# Side-chain edits in a minibinder against a Gordonia oxidoreductase

The target is an oxidoreductase from an unclassified Gordonia.

Target sequence: MAIRSHSGGERKHDARTVAATLRDVPAATGFFLHHVSAVARFLELLAAPPVHASFTFGHDGRRRGVFDGDASWMVDPRSGGSGSFVDLGIHLTHLIDLIWPNTGVEAIDTEFYSATDGLSDSGGRALLHIGAAEVHVEVSAEVALGFHVAARDDVGRLYRVDDGTLRVDDDLLVEASGADARTALLSFLDQLAGRPNGLRPASLDEAVIAQRSVEAIRRG

Starting binder sequence: MSKKDSSSSEDDEEELKELKKQIKEMQKDAKKQKKKLKKLKEELIKEKEKGDEEAKELLAVVNSFIKSMTQMLNMLKNLDDEDLKEYLKRRR

The predicted pose of the binder on its target:
Amino acid sequence: MAIRSHSGGERKHDARTVAATLRDVPAATGFFLHHVSAVARFLELLAAPPVHASFTFGHDGRRRGVFDGDASWMVDPRSGGSGSFVDLGIHLTHLIDLIWPNTGVEAIDTEFYSATDGLSDSGGRALLHIGAAEVHVEVSAEVALGFHVAARDDVGRLYRVDDGTLRVDDDLLVEASGADARTALLSFLDQLAGRPNGLRPASLDEAVIAQRSVEAIRRG
Amino acid sequence: MSKKDSSSSEDDEEELKELKKQIKEMQKDAKKQKKKLKKLKEELIKEKEKGDEEAKELLAVVNSFIKSMTQMLNMLKNLDDEDLKEYLKRRR
């Protein structure tokens, strides 16, 4: 997009303007998956980025009316909503950026699902090339897919995150019974209070990068 | 030993009260920032309608933050005293 800078050249809003608006709220508020113990441990165990991976993130909230009423803007493009692929997929591109830092993401094949309400997509799937790695993603707001990662490194080890569990070559390394949104929220309170807990919140720059990635994938 | 129990119980209630105060301040700040983001969202929608592609990207980021703050506010609203006491025990 090009706007001629004839009459002043000043952009009304840019990333610095958004950052100034958010100064009083931690930029990490939106990204919590790396606080889940199984995910954190998986990230620690990776010696190098995997060569194949799949990421799945899905719930059925759009069918259960979660987006009715005050939340309806999230699925309605007339109110600025981006659809469910972007809404859920940004969490995956954030994780992808942690696993493959500073690595380009190219969408090779995409499919976006029509929502039953007809307002926007309800999710989708994509085949990505991230450097030399082949990565599959799928998200849904109409099917309770759960949260799953399968990743294979260059020596053939298979890492599997299934909701709160982590397995490596079928060995169970993490089972976080009771590791749910409540536990993640309590860990997040430690960070807001300035108490160390070993996890780093995502920066605004990381959020912008993740957003750009998921929007690029959504365009196809 | 018996005096220790009485002193510990009084310290626990004071710690819980302080945590509740901190949570209320977080909720107030989050609601204030959410209102600022909604105003920015309306401005970005207008810029997007004029064809500004960066406004389109920034709108998506602002919406993500509004969603996150809404989710956080809902989660904080649903924490009860038992949840907070469990957190304080874990924090020690």
């Amino acid at each position: 997009m090009a706007i001629r800078s004839h009459s002043g050249g000043e952009r009304k809003h840019d990333a610095r303007t958004v950052a100034a608006t958010l100064r009083d709220v931690p930029a990490a508020t939106g990204f919590f998956l790396h606080h889940v113990s199984a995910v954190a441990r998986f990230l620690e165990l990776l010696a190098a980025p995997p060569v194949h991976a799949s990421f799945t993130f899905g719930h059925d909230g759009r069918r259960r009316g979660v987006f009715d009423g005050d939340a309806s803007w999230m699925v309605d493009p007339r109110s600025g909503g981006s659809g469910s692929f972007v809404d859920l997929g940004i969490h995956l591109t954030h994780l992808i950026d942690l696993i493959w830092p500073n690595t380009g993401v190219e969408a090779i094949d995409t499919e976006f699902y029509s929502a039953t309400d007809g307002l926007s997509d309800s999710g989708g799937r994509a085949l990505l090339h991230i450097g030399a790695a082949e990565v599959h993603v799928e998200v849904s707001a109409e099917v309770a897919l759960g949260f799953h990662v399968a990743a294979r490194d260059d020596v053939g080890r298979l890492y599997r995150v299934d909701d709160g569990t982590l397995r490596v070559d079928d060995d169970l390394l993490v089972e976080a019974s009771g590791a749910d949104a409540r536990t993640a929220l309590l860990s997040f309170l430690d960070q807001l209070a300035g108490r160390p807990n070993g996890l780093r919140p995502a920066s605004l720059d990381e959020a912008v990068i993740a957003q750009r990635s998921v929007e690029a994938i959504r365009r196809g | 030993m018996s005096k220790k129990d009485s002193s510990s119980s009084e310290d626990d209630e004071e710690e819980l009260k302080e945590l509740k105060k901190q949570i209320k301040e977080m909720q107030k700040d989050a609601k204030k920032q959410k209102k600022k983001l909604k105003k920015l969202k309306e401005e970005l929608i207008k810029e997007k309608e004029k064809g500004d592609e960066e406004a389109k990207e920034l709108l998506a980021v602002v919406n993500s933050f509004i969603k996150s703050m809404t989710q956080m506010l809902n989660m904080l609203k649903n924490l009860d005293d038992e949840d907070l006491k469990e957190y304080l025990k874990r924090r020690r």

All structures and binding outcomes described here are computed predictions, not measurements.

## The binder's first two helices

The first step makes A60Y in helix 2 of the binder. The starting design has no reliable placement on the target, so A60 has no assignable partners. The variant's predicted interaction keeps the strength of the running best. Its placement is equally uncertain, and the edit is dropped.

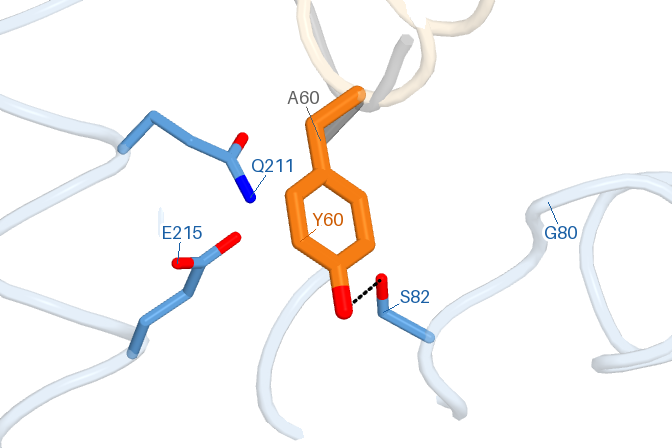
A60Y is shown with the old side chain in gray, the new one in orange, and target residues G80, S82, Q211 and E215 in blue. Dashes in these pictures mark polar contacts in a single prediction; the discussion ignores those that don't recur across predictions.

K50E reverses a charge in binder helix 1, again at a position without known partners. It has a neutral influence on predicted binding and is not kept. E50 forms no lasting contact with the target, which may explain why its charge matters little.

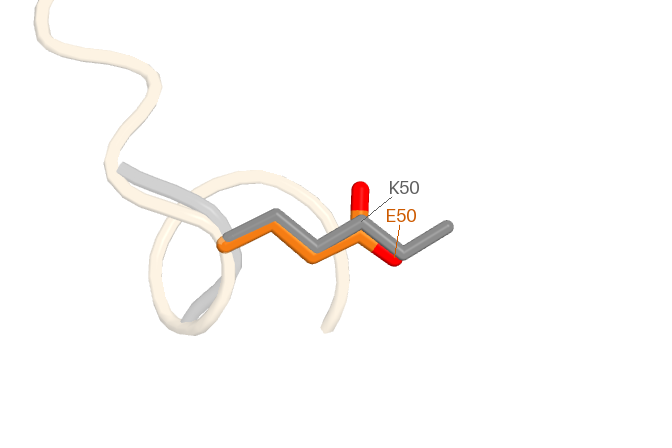
K50E is shown with the old binder laid onto the new pose and no target residue near enough to draw.

L44E/E47A/E54D alters helices 1 and 2, where the original contacts are likewise undefined. The modelled interaction is undisturbed. The binder still finds no settled position, leaving no contacts to interpret, and the starting design remains the running best.

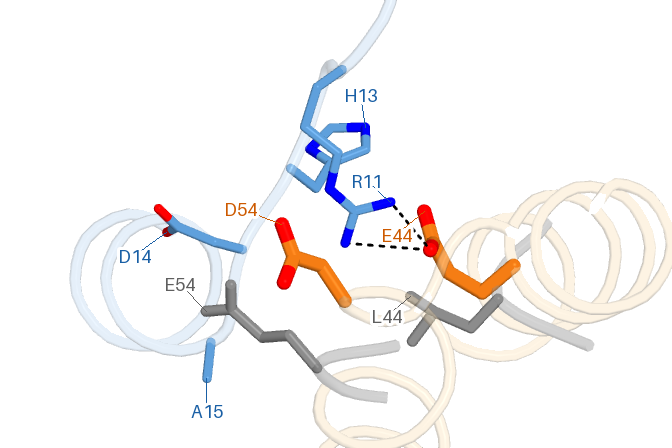
E54D and L44E are shown with target R11, H13, D14 and A15.

## Position 26 of binder helix 1

M26W replaces a flexible methionine, whose partners cannot be assigned, with a large aromatic residue. Carrying M26W, the binder is predicted to bind better and becomes the running best. It now has a defined placement, with W26 against target V25, F188 and L192. The broad indole ring probably anchors the binder on this hydrophobic patch.

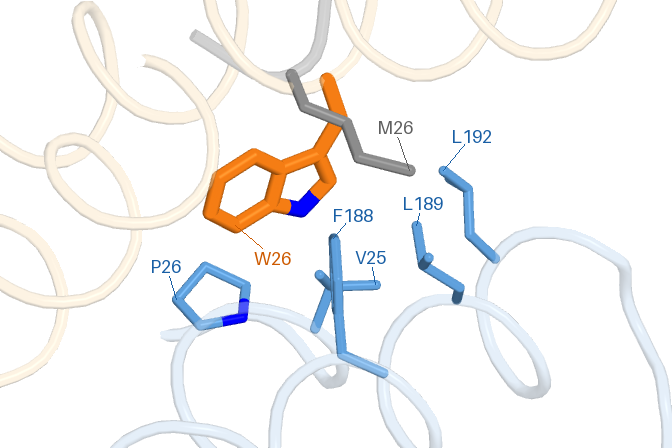
M26W is shown with target V25, P26, F188, L189 and L192.

W26Y puts a smaller ring in place of the tryptophan resting on target V25, F188 and L192. Predicted affinity is maintained, and W26 stays. Y26 instead meets target L189, while binder I23 gains target L186, binder Y87 gains target T183 and S187, and binder M75 leaves target A181. Either aromatic appears acceptable, perhaps because packing elsewhere compensates.

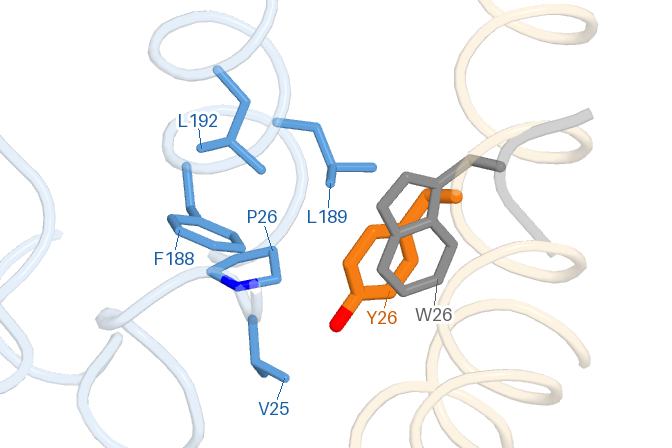
W26Y is shown with target V25, P26, F188, L189 and L192.

## The middle of binder helix 2

The next step is E54T/N63H/E86D. Binder E54 grazes target A15, N63 lies against target W73 and hydrogen bonds to the G80 backbone, and E86 in binder helix 3 has no steady partner. The computed interaction is about as strong as that of the running best, so the edits are set aside. H63 packs against target W73, M74, G80 and G81 and hydrogen bonds to the M74 and S79 backbones, while binder T54 and D86 stay unengaged. A wider set of contacts evidently need not improve the prediction.

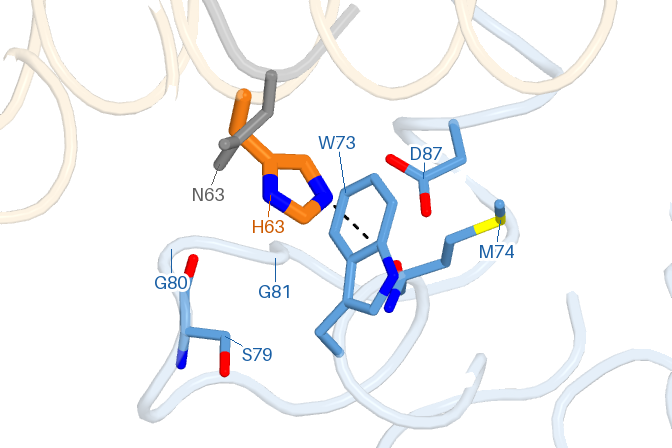
N63H is shown with target W73, M74, S79, G80, G81 and D87.

I23M/S64F/R92N changes a helix 1 isoleucine that contacts target L189, a helix 2 serine that just reaches target I90, and an unengaged terminal arginine. The combination favors predicted binding and is carried forward. F64 settles against target G30, F31, I90 and H91, whereas M23 retains the L189 contact and N92 finds no stable partner. Binder K36 also gains target T21. The likeliest reason is that phenylalanine covers a surface serine cannot fill, although its effect is not isolated.

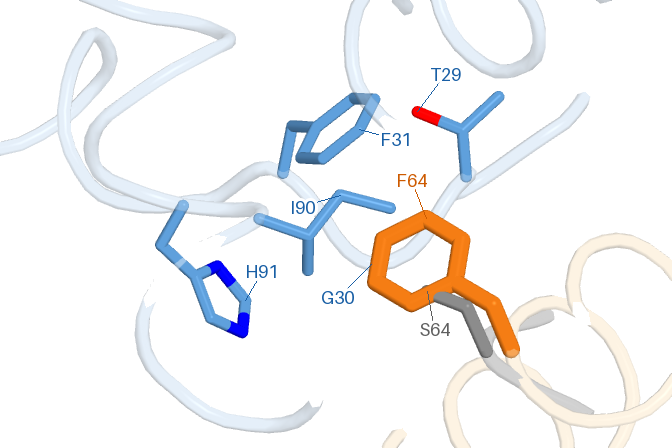
S64F is shown with target T29, G30, F31, I90 and H91.

F65L/K67E/M72L lies wholly in helix 2. F65 rests on target L22, L204 and A207, K67 touches target M74 and forms a salt bridge with D87, and M72 contacts target L185 and F188. These edits undermine the predicted interaction and are discarded. L65 only brushes target V18, L22 and L204, E67 brings a negative charge near target D87, and L72 shifts to target T29. Looser hydrophobic packing and charge repulsion are both plausible causes.

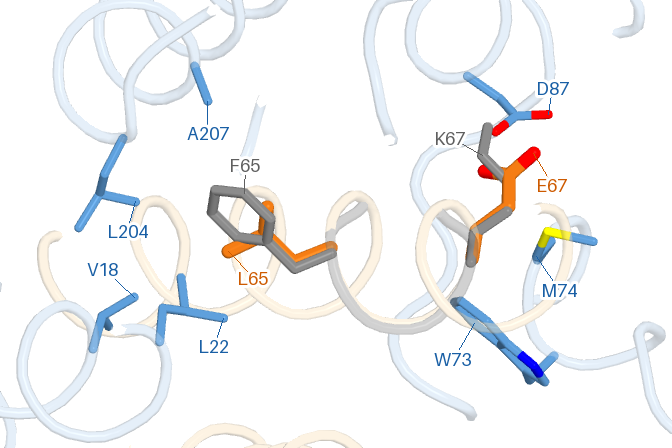
F65L and K67E are shown with target V18, L22, W73, M74, D87, L204 and A207.

## The target surface around T21 to V25

A30E places an acid in binder helix 1, where alanine lightly touches target V25. With this edit, the binder is expected to bind worse than the running best, so A30 stays. E30 merely skims target V25 and A27, while binder W26, K36 and L40 lose target V25, T21 and T17, respectively. A longer, charged side chain beside nonpolar residues may disturb how the helix sits.

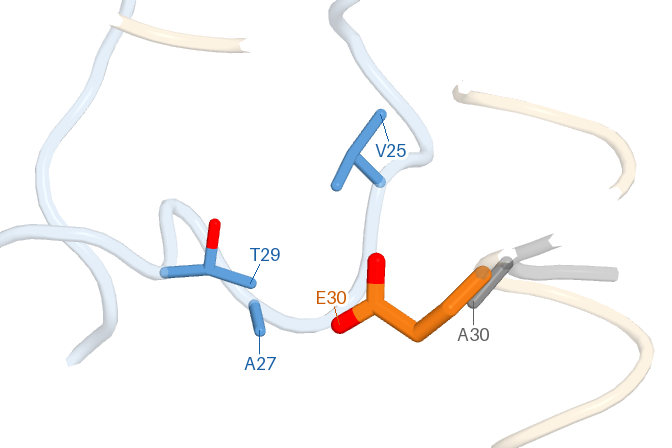
A30E is shown with target V25, A27 and T29.

D29R/A60G/D80S changes a helix 1 aspartate at the edge of target D24 and V25, an alanine lying on target Q211, and a loop aspartate with no steady contact. Predicted affinity increases, making this the running best. R29 hydrogen bonds to the target D24 backbone, G60 grazes target S82 and Q211, and S80 remains unengaged. Binder I45, E47 and F64 gain target G80, H13 and A207, respectively, although binder K36 loses T21 and F64 loses H91 on the target. Replacing an acid with a base near target D24 plausibly helps, but the other edits may contribute.

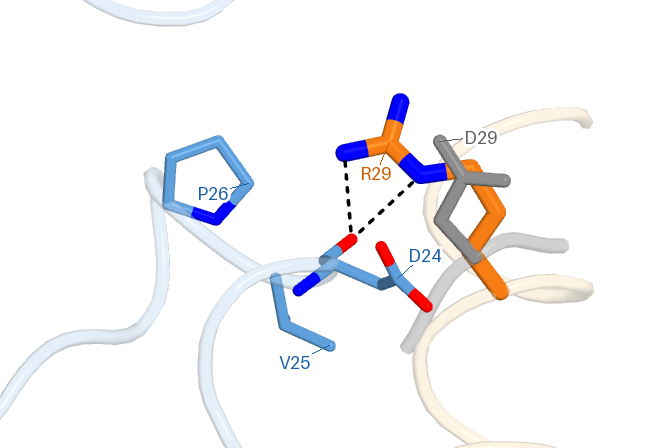
D29R is shown with target D24, V25 and P26.

F65T removes the helix 2 ring that lies on target L22, L204 and A207. The modelled interaction loses strength against the running best, and F65 is retained. T65 reaches only target L22, and binder K67 no longer packs against target D87. This single edit suggests that a large hydrophobic residue is needed to span the two target helices, consistent with the loose fit of leucine earlier.

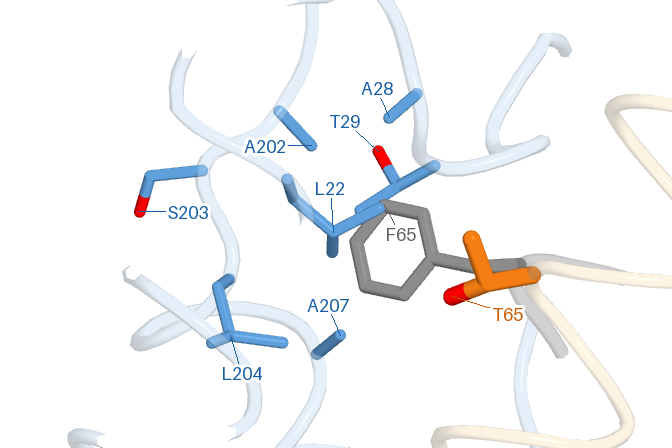
F65T is shown with target L22, A28, T29, A202, S203, L204 and A207.

In R29A/L37I/K56R, the original R29 hydrogen bonds to the target D24 backbone, L37 contacts target T21 and L22, and K56 in helix 2 forms a salt bridge with target E215. The set disfavors predicted binding and is dropped. A29 has no steady partner, I37 keeps only target L22, and R56 preserves the salt bridge but approaches the like-charged target R219. Any of these changes could outweigh the contacts gained elsewhere, including a salt bridge from binder D83 to target R182.

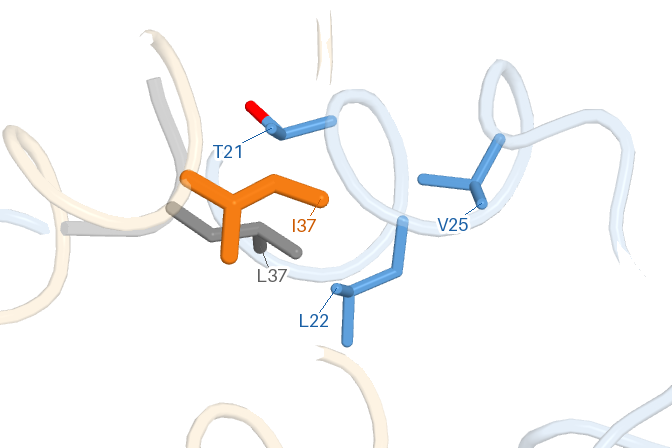
L37I is shown with target T21, L22 and V25.

L37F/L40I/I45A reshapes helix 1, where L37 meets target T21 and L22, L40 meets target H13, T17 and V18, and I45 meets target G80. The predicted interaction is severely undermined, and the running best stands. F37 adds target V18, but I40 only brushes target T21 and A45 loses contact. Binder E47 and F64 also part from target H13 and A207, respectively. This face seems to depend on side-chain shape as well as hydrophobicity, though no single edit can be blamed.

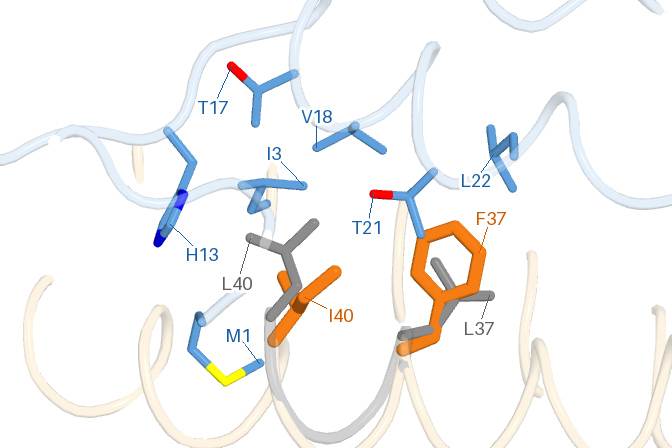
L40I and L37F are shown with target residues including H13, T17, V18, T21 and L22.

## Binder helix 3 and the target loop around T29

R90N removes a charge from binder helix 3, at a position with no persistent target contact. The variant is predicted to bind like the running best and is not adopted. N90 is also unengaged, and a hydrogen bond from binder E43 to target H13 disappears at little apparent cost.

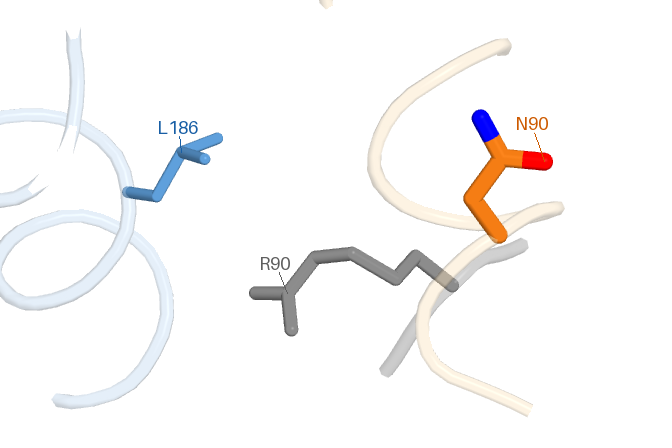
R90N is shown with target L186.

S68D introduces a carboxylate into helix 2, where serine makes only glancing contact with target T29 and G30. Computed affinity increases, and the edit is kept. D68 lies against target A27 and A28 and hydrogen bonds to the backbones of A28, T29 and G30, as well as the T29 side chain. Binder F65 also gains target A27. The loop's backbone NH groups probably cradle the carboxylate in a way that the shorter serine cannot exploit.

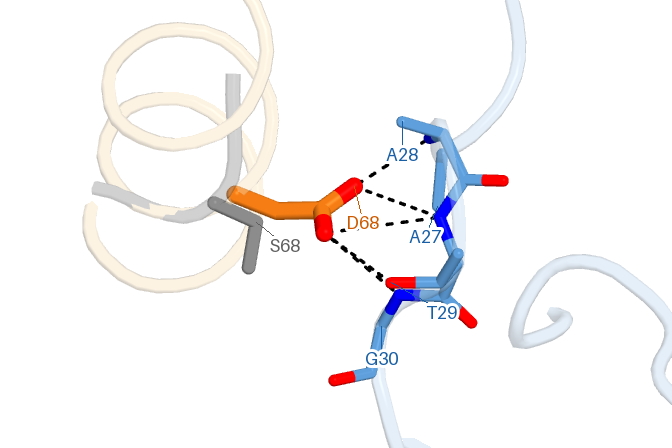
S68D is shown with target A27, A28, T29 and G30.

## The interface as a whole

The best design carries I23M/M26W/D29R/A60G/S64F/S68D/D80S/R92N. It is predicted to bind far better than the start, with a confidently modelled interface.

Final binder sequence: MSKKDSSSSEDDEEELKELKKQMKEWQKRAKKQKKKLKKLKEELIKEKEKGDEEAKELLGVVNFFIKDMTQMLNMLKNLSDEDLKEYLKRRN

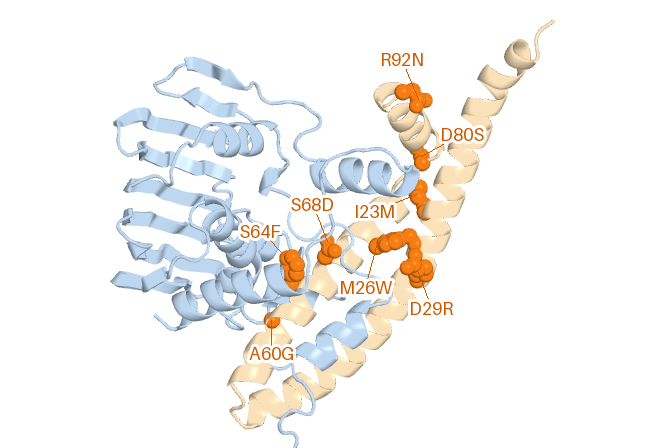
The final complex is shown with the target in pale blue, the binder in pale orange, and side chains that differ from the start as orange spheres.

The predictions favor an aromatic residue at binder position 26, facing the target helix that bears F188 and L192, phenylalanine at 65 between target L22 and L204, and aspartate at 68 against the target's A28 to G30 backbone. Single edits support each of these choices.

Grouped edits point more tentatively to phenylalanine at binder position 64 against target F31 and I90, arginine at 29 near target D24, and lysines at 56 and 67 opposite target E215 and D87. They also favor preserving the hydrophobic packing of binder L37, L40, I45 and M72.

The predictions argue against a small side chain at binder position 65 or glutamate at 30 and, less certainly, against an acid at 67 or swapping the leucines at 37 and 40 for β-branched isoleucine.